Scientist: The target is a BolA family protein. Where is the nanobody modelled to sit?

Colleague: On a surface of helices and neighbouring loops. All structures and binding effects here are computed, and none has been tested experimentally.

Scientist: The target sequence is: MATSEELKQRIEEGLPGSSADVKGDDGHHFEAVVVAPQFEGLSRIAQHRLVYDVFEGELGGRIHALALQTKAPVRTSS

The starting nanobody is: DVQLVESGGGLVQPGGSLRLSCAASESISSSVRWAWYRQGPGEQRELVAVISSRGNTIYADSVKGRFTISRDNAKNMVYLLMSNLRPEDTAVYYCNRLADSPWGQGTQVTVSS

Backbone model:
């Protein structure tokens, strides 16, 4: 059974410099908010695919469902 | 020392093509994703393309339809075929595993009008 902590760790390892906030109280339905520098310049569909690719072969099985919200980092400017 | 050796860069005119190559100095698990990044003058390094261990590809919008990433797992090689090059593609190109590789020295691509 997967855990939100495992998914967070795998997303952050699979996307260096990213931050993931993963929730999944039942161990089956997960939600993640992912902020990654790699998302800049990518469509939302491509951003989601980049995250889902971390879990290739596990979605729909060990990880039953994973809902994503993806964001590129906000640059603070003067 | 784990090193990634990028090659194949050069000076090319707009509309031209180049094929970049990436070799790792050590054997690498076939389960690892590979990526190409680039860094233009005064810019942050940005992701260009990713290829999964199973061959699924993802591209930045700025290069989609013009660049093709591929890999040869038997040789630990990753390639980037760049077509229809534009001046804004001028950058140092780096390959990297998204997990844990150190960065290589990169290969310079210059597209000059």

Numbering runs sequentially along each chain, without an antibody scheme. Which binds more tightly, this design or a mutant with Asn56 to Ser and Asp100 to Arg?

Colleague: Neither; they are predicted to be about equivalent, so the starting design remains the current lead. In CDR2, Ser56 only grazes the target, as Asn56 does. In CDR3, Asp100 has no steady contact, while Arg100 hydrogen-bonds to the backbone of target Glu13, without a net gain for the pair.

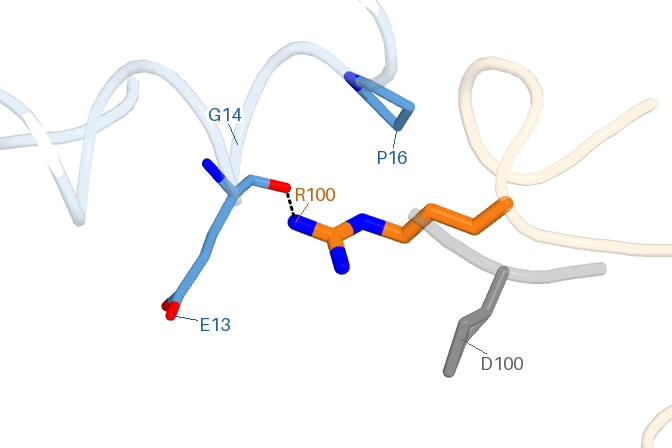
Asp100 to Arg near target Glu13 and Pro16, with the old side chain gray, the new one orange and target residues blue. Each close-up shows one of several predicted models, with close polar atoms joined by dashes; the text goes by what most predictions agree on, which may be fewer bonds.

Scientist: How would Arg33 to Glu with Asn56 to Pro change engagement?

Colleague: It is predicted to weaken greatly. Arg33, in CDR1, forms a salt bridge with target Asp53 and hydrogen-bonds to the backbones of target Gly14 and Leu50. The mutant has no reliable pose. Glutamate may repel Asp53, and proline may distort CDR2.

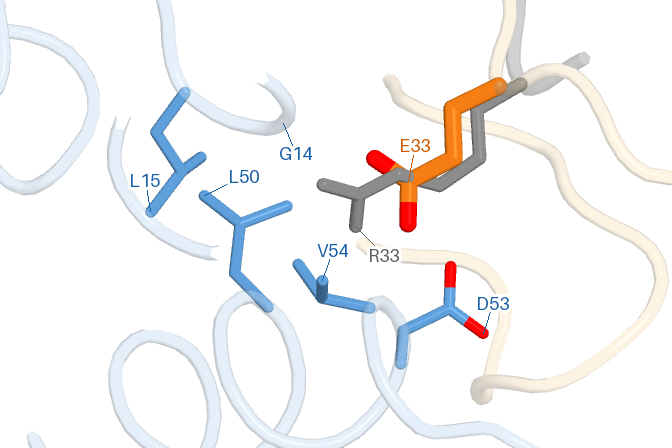
Arg33 to Glu beside target Gly14, Leu50 and Asp53.

Scientist: Does the binder attach better with Arg33 to Tyr and Ile58 to Asp?

Colleague: No, it is expected to attach far less well, and cannot be placed confidently. Tyrosine cannot form the salt bridge. Ile58, in CDR2, packs against target Arg49 and Leu50, and aspartate probably suits that partly hydrophobic surface poorly.

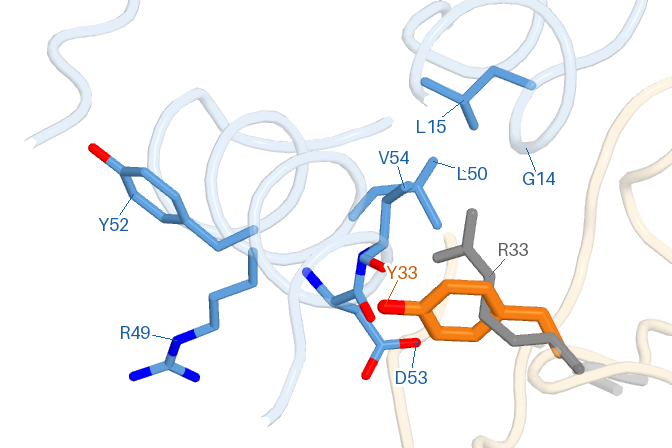
Arg33 to Tyr beside target Leu50, Asp53 and Val54.

Scientist: Would Arg54 to Asn with Leu98 to Thr destabilise the complex?

Colleague: Yes, that is the prediction, and the pose becomes uncertain. Arg54, in CDR2, brushes target Glu56 and Gly57. Leu98, in CDR3, lightly touches target Gly14, Leu15, Pro16, Gln38 and Leu50. Such light contacts explain little, though losing charge near Glu56 or hydrophobic bulk could matter.

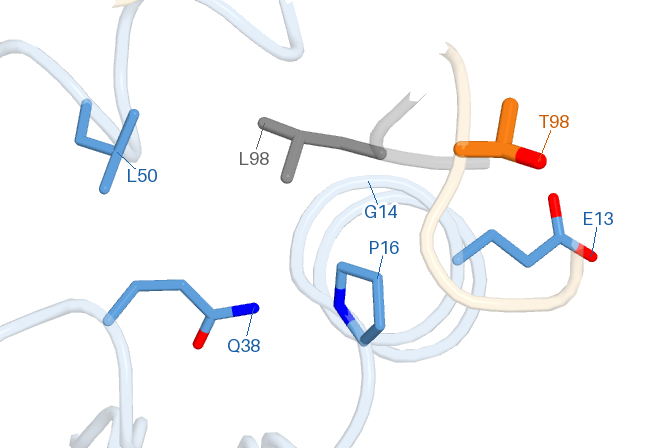
Leu98 to Thr near target Pro16, Gln38 and Leu50.

Scientist: Which binds more tightly, the current lead or Ile58 to Asp with Leu98 to Phe?

Colleague: The current lead, by a wide predicted margin. The mutant finds no dependable pose. Aspartate again replaces the isoleucine lying against target Leu50, and phenylalanine, though hydrophobic, may be the wrong shape for leucine's space.

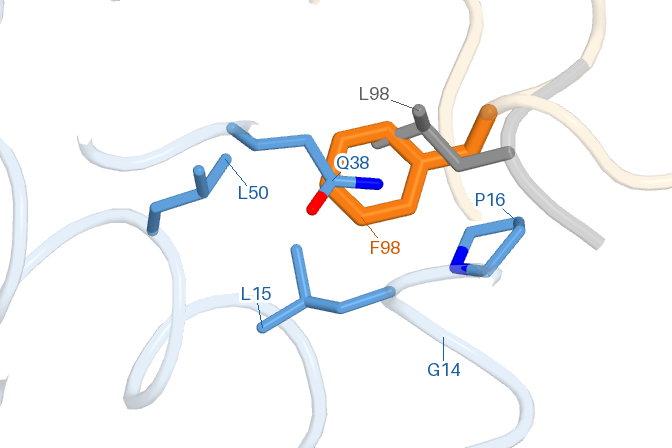
Leu98 to Phe near target Leu15, Gln38 and Leu50.

Scientist: What do Ile58 to Tyr and Leu98 to Ala do to engagement?

Colleague: They weaken it sharply in the model, leaving the pose unresolved. Tyrosine might crowd target Arg49 and Leu50, while alanine might leave a gap where Leu98 sits. Either could be responsible.

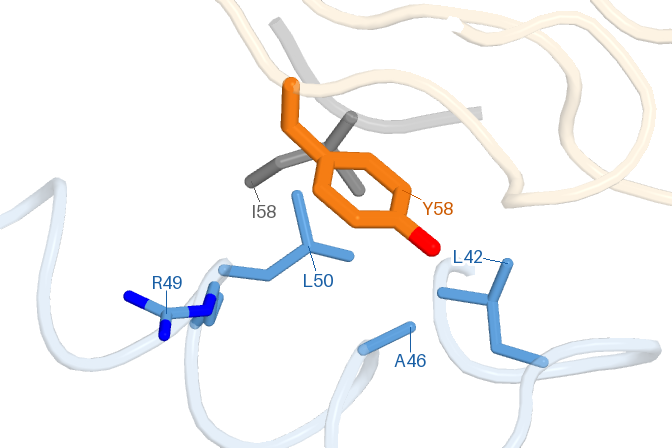
Ile58 to Tyr beside target Ala46, Arg49 and Leu50.

Scientist: Is attachment better after Ala99 to Gly and Asp100 to Arg?

Colleague: Yes, it is predicted to be far better, and this mutant becomes the current lead. Gly99 gives up alanine's faint contact with target Pro16. Arg100 now packs against that proline as well as bonding to the backbone of target Glu13. Glycine's flexibility may help the arginine settle, but the earlier Arg100 mutant also carried Ser56, so credit stays with the pair.

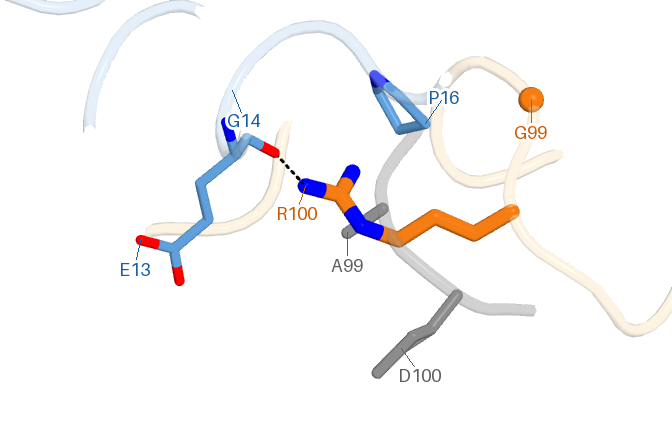
Ala99 to Gly and Asp100 to Arg near target Glu13, Gly14 and Pro16.

Scientist: Would you expect Asn56 to Gly with Leu98 to Phe to destabilise the complex?

Colleague: Yes, severely, according to the prediction. In the current lead, Asn56 hydrogen-bonds to target Glu56, and Leu98 packs against target Gln38 and bonds to it through the backbone. The mutant has no trustworthy pose. Glycine removes the bonding side chain, and the ring could displace CDR3.

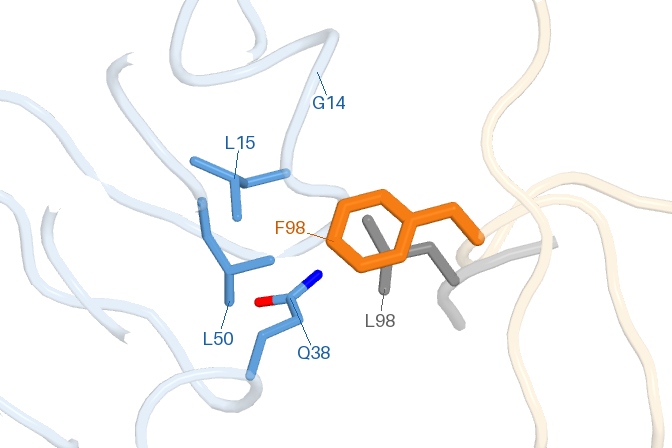
Leu98 to Phe beside target Gly14, Gln38 and Leu50.

Scientist: How does Leu98 to Glu with Arg100 to Thr compare with the current lead?

Colleague: The current lead is predicted to bind much more tightly, and the mutant's placement is uncertain. Glutamate brings charge to a partly hydrophobic spot beside target Gln38. Threonine is probably too short to reproduce arginine's contacts with target Glu13 and Pro16.

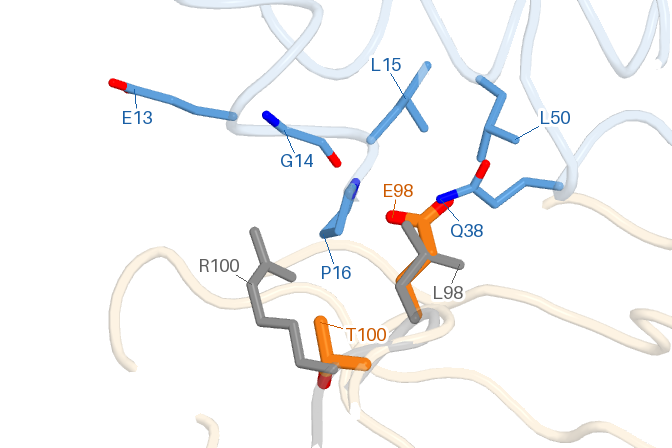
Leu98 to Glu and Arg100 to Thr near target Glu13, Pro16 and Gln38.

Scientist: How would Asn56 to His and Leu98 to Lys affect engagement?

Colleague: Computed engagement falls steeply, with no convincing pose. Histidine may not reproduce the bond to target Glu56. Positive charge at binder position 98 fares no better than negative, hinting that the surface beside target Gln38 prefers an uncharged side chain of leucine's shape.

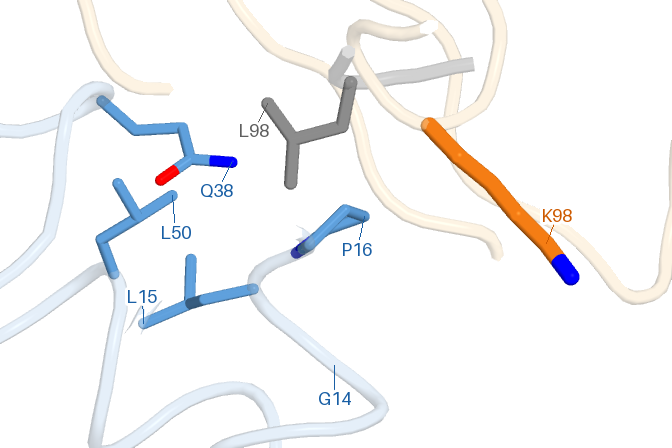
Leu98 to Lys near target Leu15, Gln38 and Leu50.

Scientist: Does Thr57 to Met with Ile58 to Ala improve attachment?

Colleague: No, predicted attachment is poorer. In CDR2, Thr57's backbone hydrogen bond to target Arg49 gives way to a glancing contact. Ile58 packs against target Ala46, Arg49 and Leu50, whereas alanine only skims Ala46 and Leu50. Binder Asn56 gains a bond to target Asp53, apparently too little to compensate.

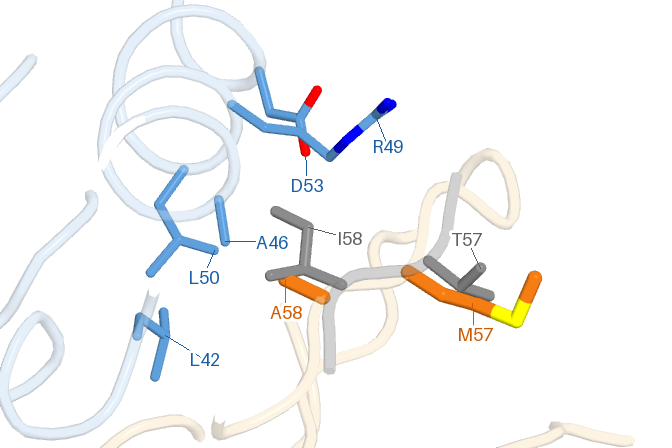
Thr57 to Met and Ile58 to Ala beside target Ala46, Arg49 and Leu50.

Scientist: Would Val32 to Asn with Arg33 to Met destabilise the complex?

Colleague: No, the complex is predicted to be stabilised, and this becomes the current lead. In CDR1, Val32 has no steady contact, but Asn32 hydrogen-bonds to target Glu56 and the backbone of target Asp53. Met33 trades arginine's bonds to the Gly14 and Leu50 backbones for packing against target Leu50, Asp53 and Val54, which plausibly suits its flexible, nonpolar chain. Binder Ser52 and Asn56 also gain contacts with Asp53. The two mutations' contributions cannot be separated.

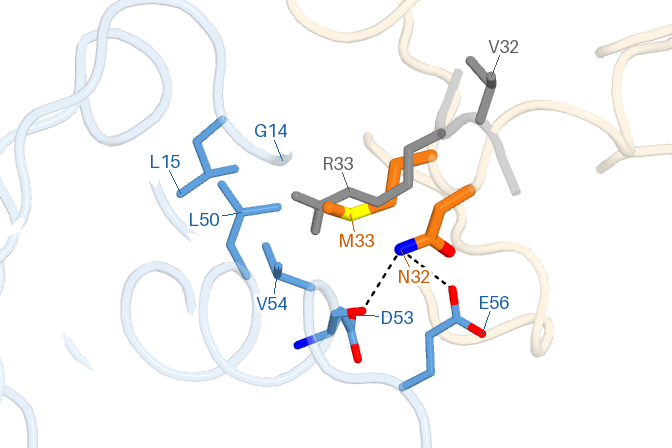
Val32 to Asn and Arg33 to Met beside target Leu50, Asp53, Val54 and Glu56.

Scientist: Which binds more tightly, that design or Asn32 to Phe with Arg100 to Tyr?

Colleague: The current lead, by far, in the prediction. Tyr100 keeps arginine's contacts with target Glu13 and Pro16, while Phe32 loses those with target Asp53 and Glu56. That suggests the missing polar side chain is costly, although losing arginine's charge could also count.

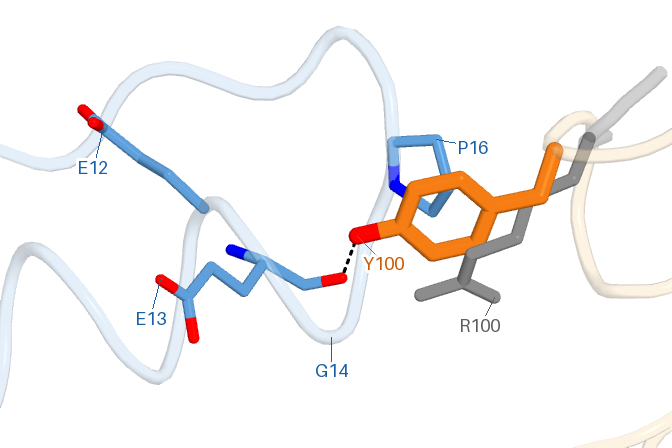
Arg100 to Tyr near target Glu13 and Pro16.

Scientist: How does engagement respond to Ile58 to Glu and Tyr59 to Met?

Colleague: It is expected to weaken. Glu58 still packs against target Ala46 and Arg49, but loses isoleucine's contacts with target Leu42 and Leu50 and sits near target Asp53, where like charges probably repel. Met59, in CDR2, grazes Leu42 just as tyrosine does. Binder Ser53 gains a bond to target Glu56, yet the mutant still trails.

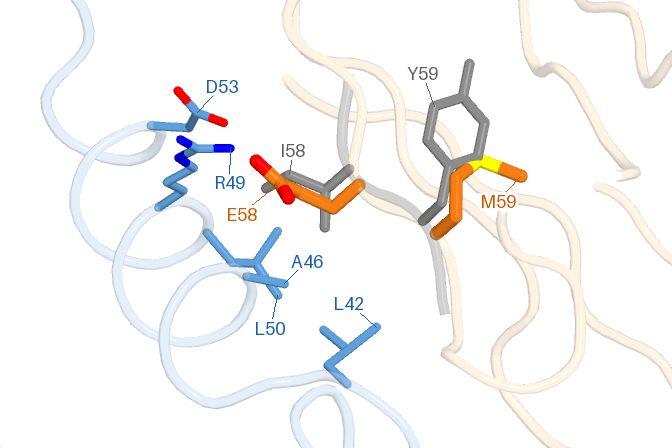
Ile58 to Glu and Tyr59 to Met near target Leu42, Leu50 and Asp53.

Scientist: Does the binder attach better with Ile58 to Lys and Tyr59 to Trp?

Colleague: No, modelled attachment is much poorer, and the pose is unreliable. Lysine puts positive charge near target Arg49 and probably fits the leucines less well than isoleucine. Tryptophan adds bulk where tyrosine scarcely reaches target Leu42.

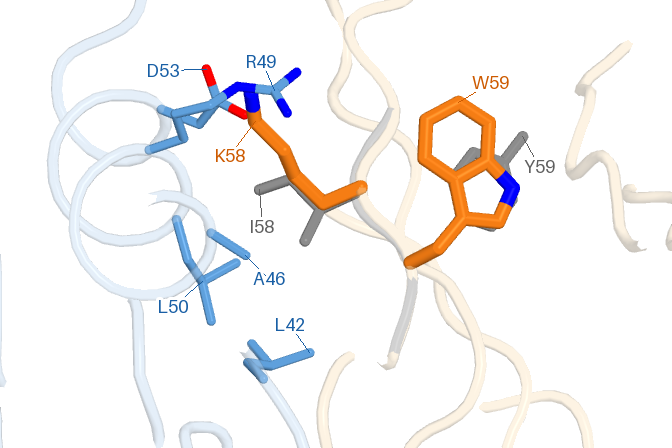
Ile58 to Lys and Tyr59 to Trp near target Leu42, Arg49 and Leu50.

Scientist: Would Arg54 to Thr with Leu98 to Phe destabilise the complex?

Colleague: Yes, strongly, by prediction, with no well-defined pose. Arg54 now packs against target Glu56, and threonine lacks its reach and complementary charge. Phenylalanine may disturb the backbone bond from position 98 to target Gln38.

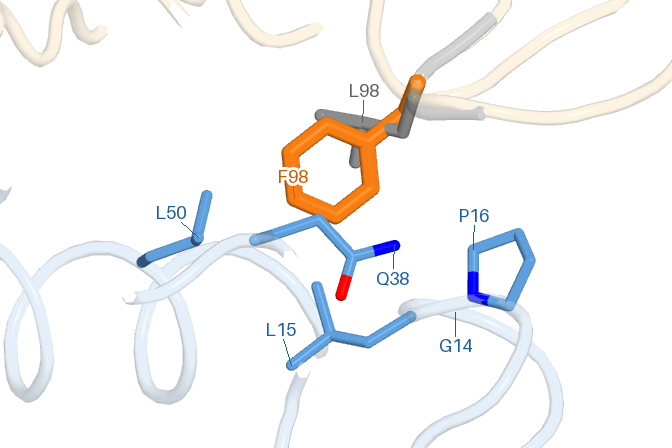
Leu98 to Phe near target Pro16, Gln38 and Leu50.

Scientist: Which binds more tightly, the current lead or Tyr59 to Phe with Arg97 to Trp?

Colleague: The current lead is predicted to be far tighter. Phe59 keeps the slight contact with target Leu42, while Trp97, in CDR3, loses arginine's light touch on target Pro16. Elsewhere, binder Asn32 loses its contacts with target Asp53 and Glu56. The local changes hardly explain this; a shift in the loops is possible.

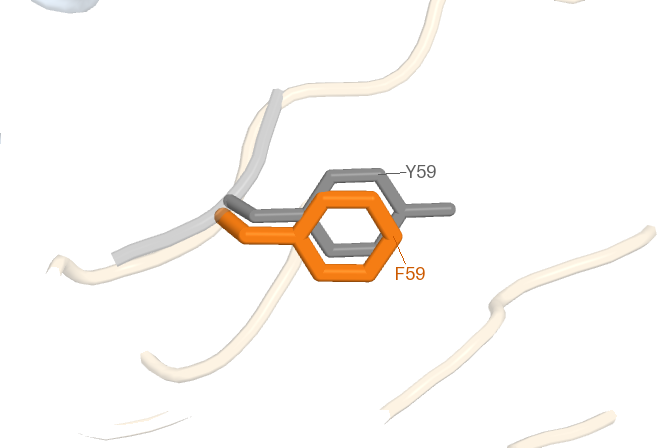
Tyr59 to Phe, with no target residue close enough to be drawn.

Scientist: Which design comes out best overall?

Colleague: The one carrying Val32 to Asn, Arg33 to Met, Ala99 to Gly and Asp100 to Arg. It is predicted to bind far better than the start, with moderate confidence in its interface.

Its sequence is: DVQLVESGGGLVQPGGSLRLSCAASESISSSNMWAWYRQGPGEQRELVAVISSRGNTIYADSVKGRFTISRDNAKNMVYLLMSNLRPEDTAVYYCNRLGRSPWGQGTQVTVSS

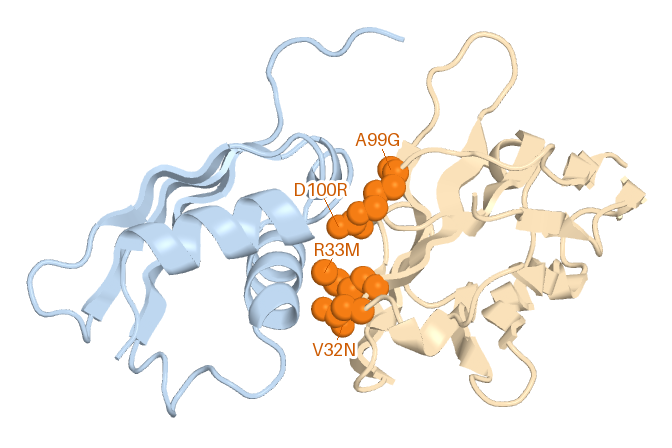
The final complex, with the target pale blue, the binder pale orange and side chains that differ from the start as orange spheres.

Scientist: So what does this target want from a binder?

Colleague: The predictions favor nonpolar packing around target Leu50 and Leu42, supplied by binder Met33, Val50, Ile58 and framework Leu47. Along the acidic edge at target Asp53 and Glu56, they favor hydrogen-bonding side chains such as Asn32 and Asn56, with Ser52 and Arg54 packing alongside. Binder Thr57, Asp61 and Leu98 add backbone hydrogen bonds with target Arg49, Gly41 and Gln38, respectively. In CDR3, they favor flexible Gly99 followed by a long Arg100 reaching target Glu13 and Pro16.

Because the mutations come in pairs, individual preferences are inferences. Still, every mutant replacing Ile58 or Leu98 is predicted to bind less well, so avoid charges, aromatic rings and smaller side chains there. Be wary also of acidic side chains near target Asp53, of shortening Arg54, and of bulky aromatics at binder positions 32 and 97.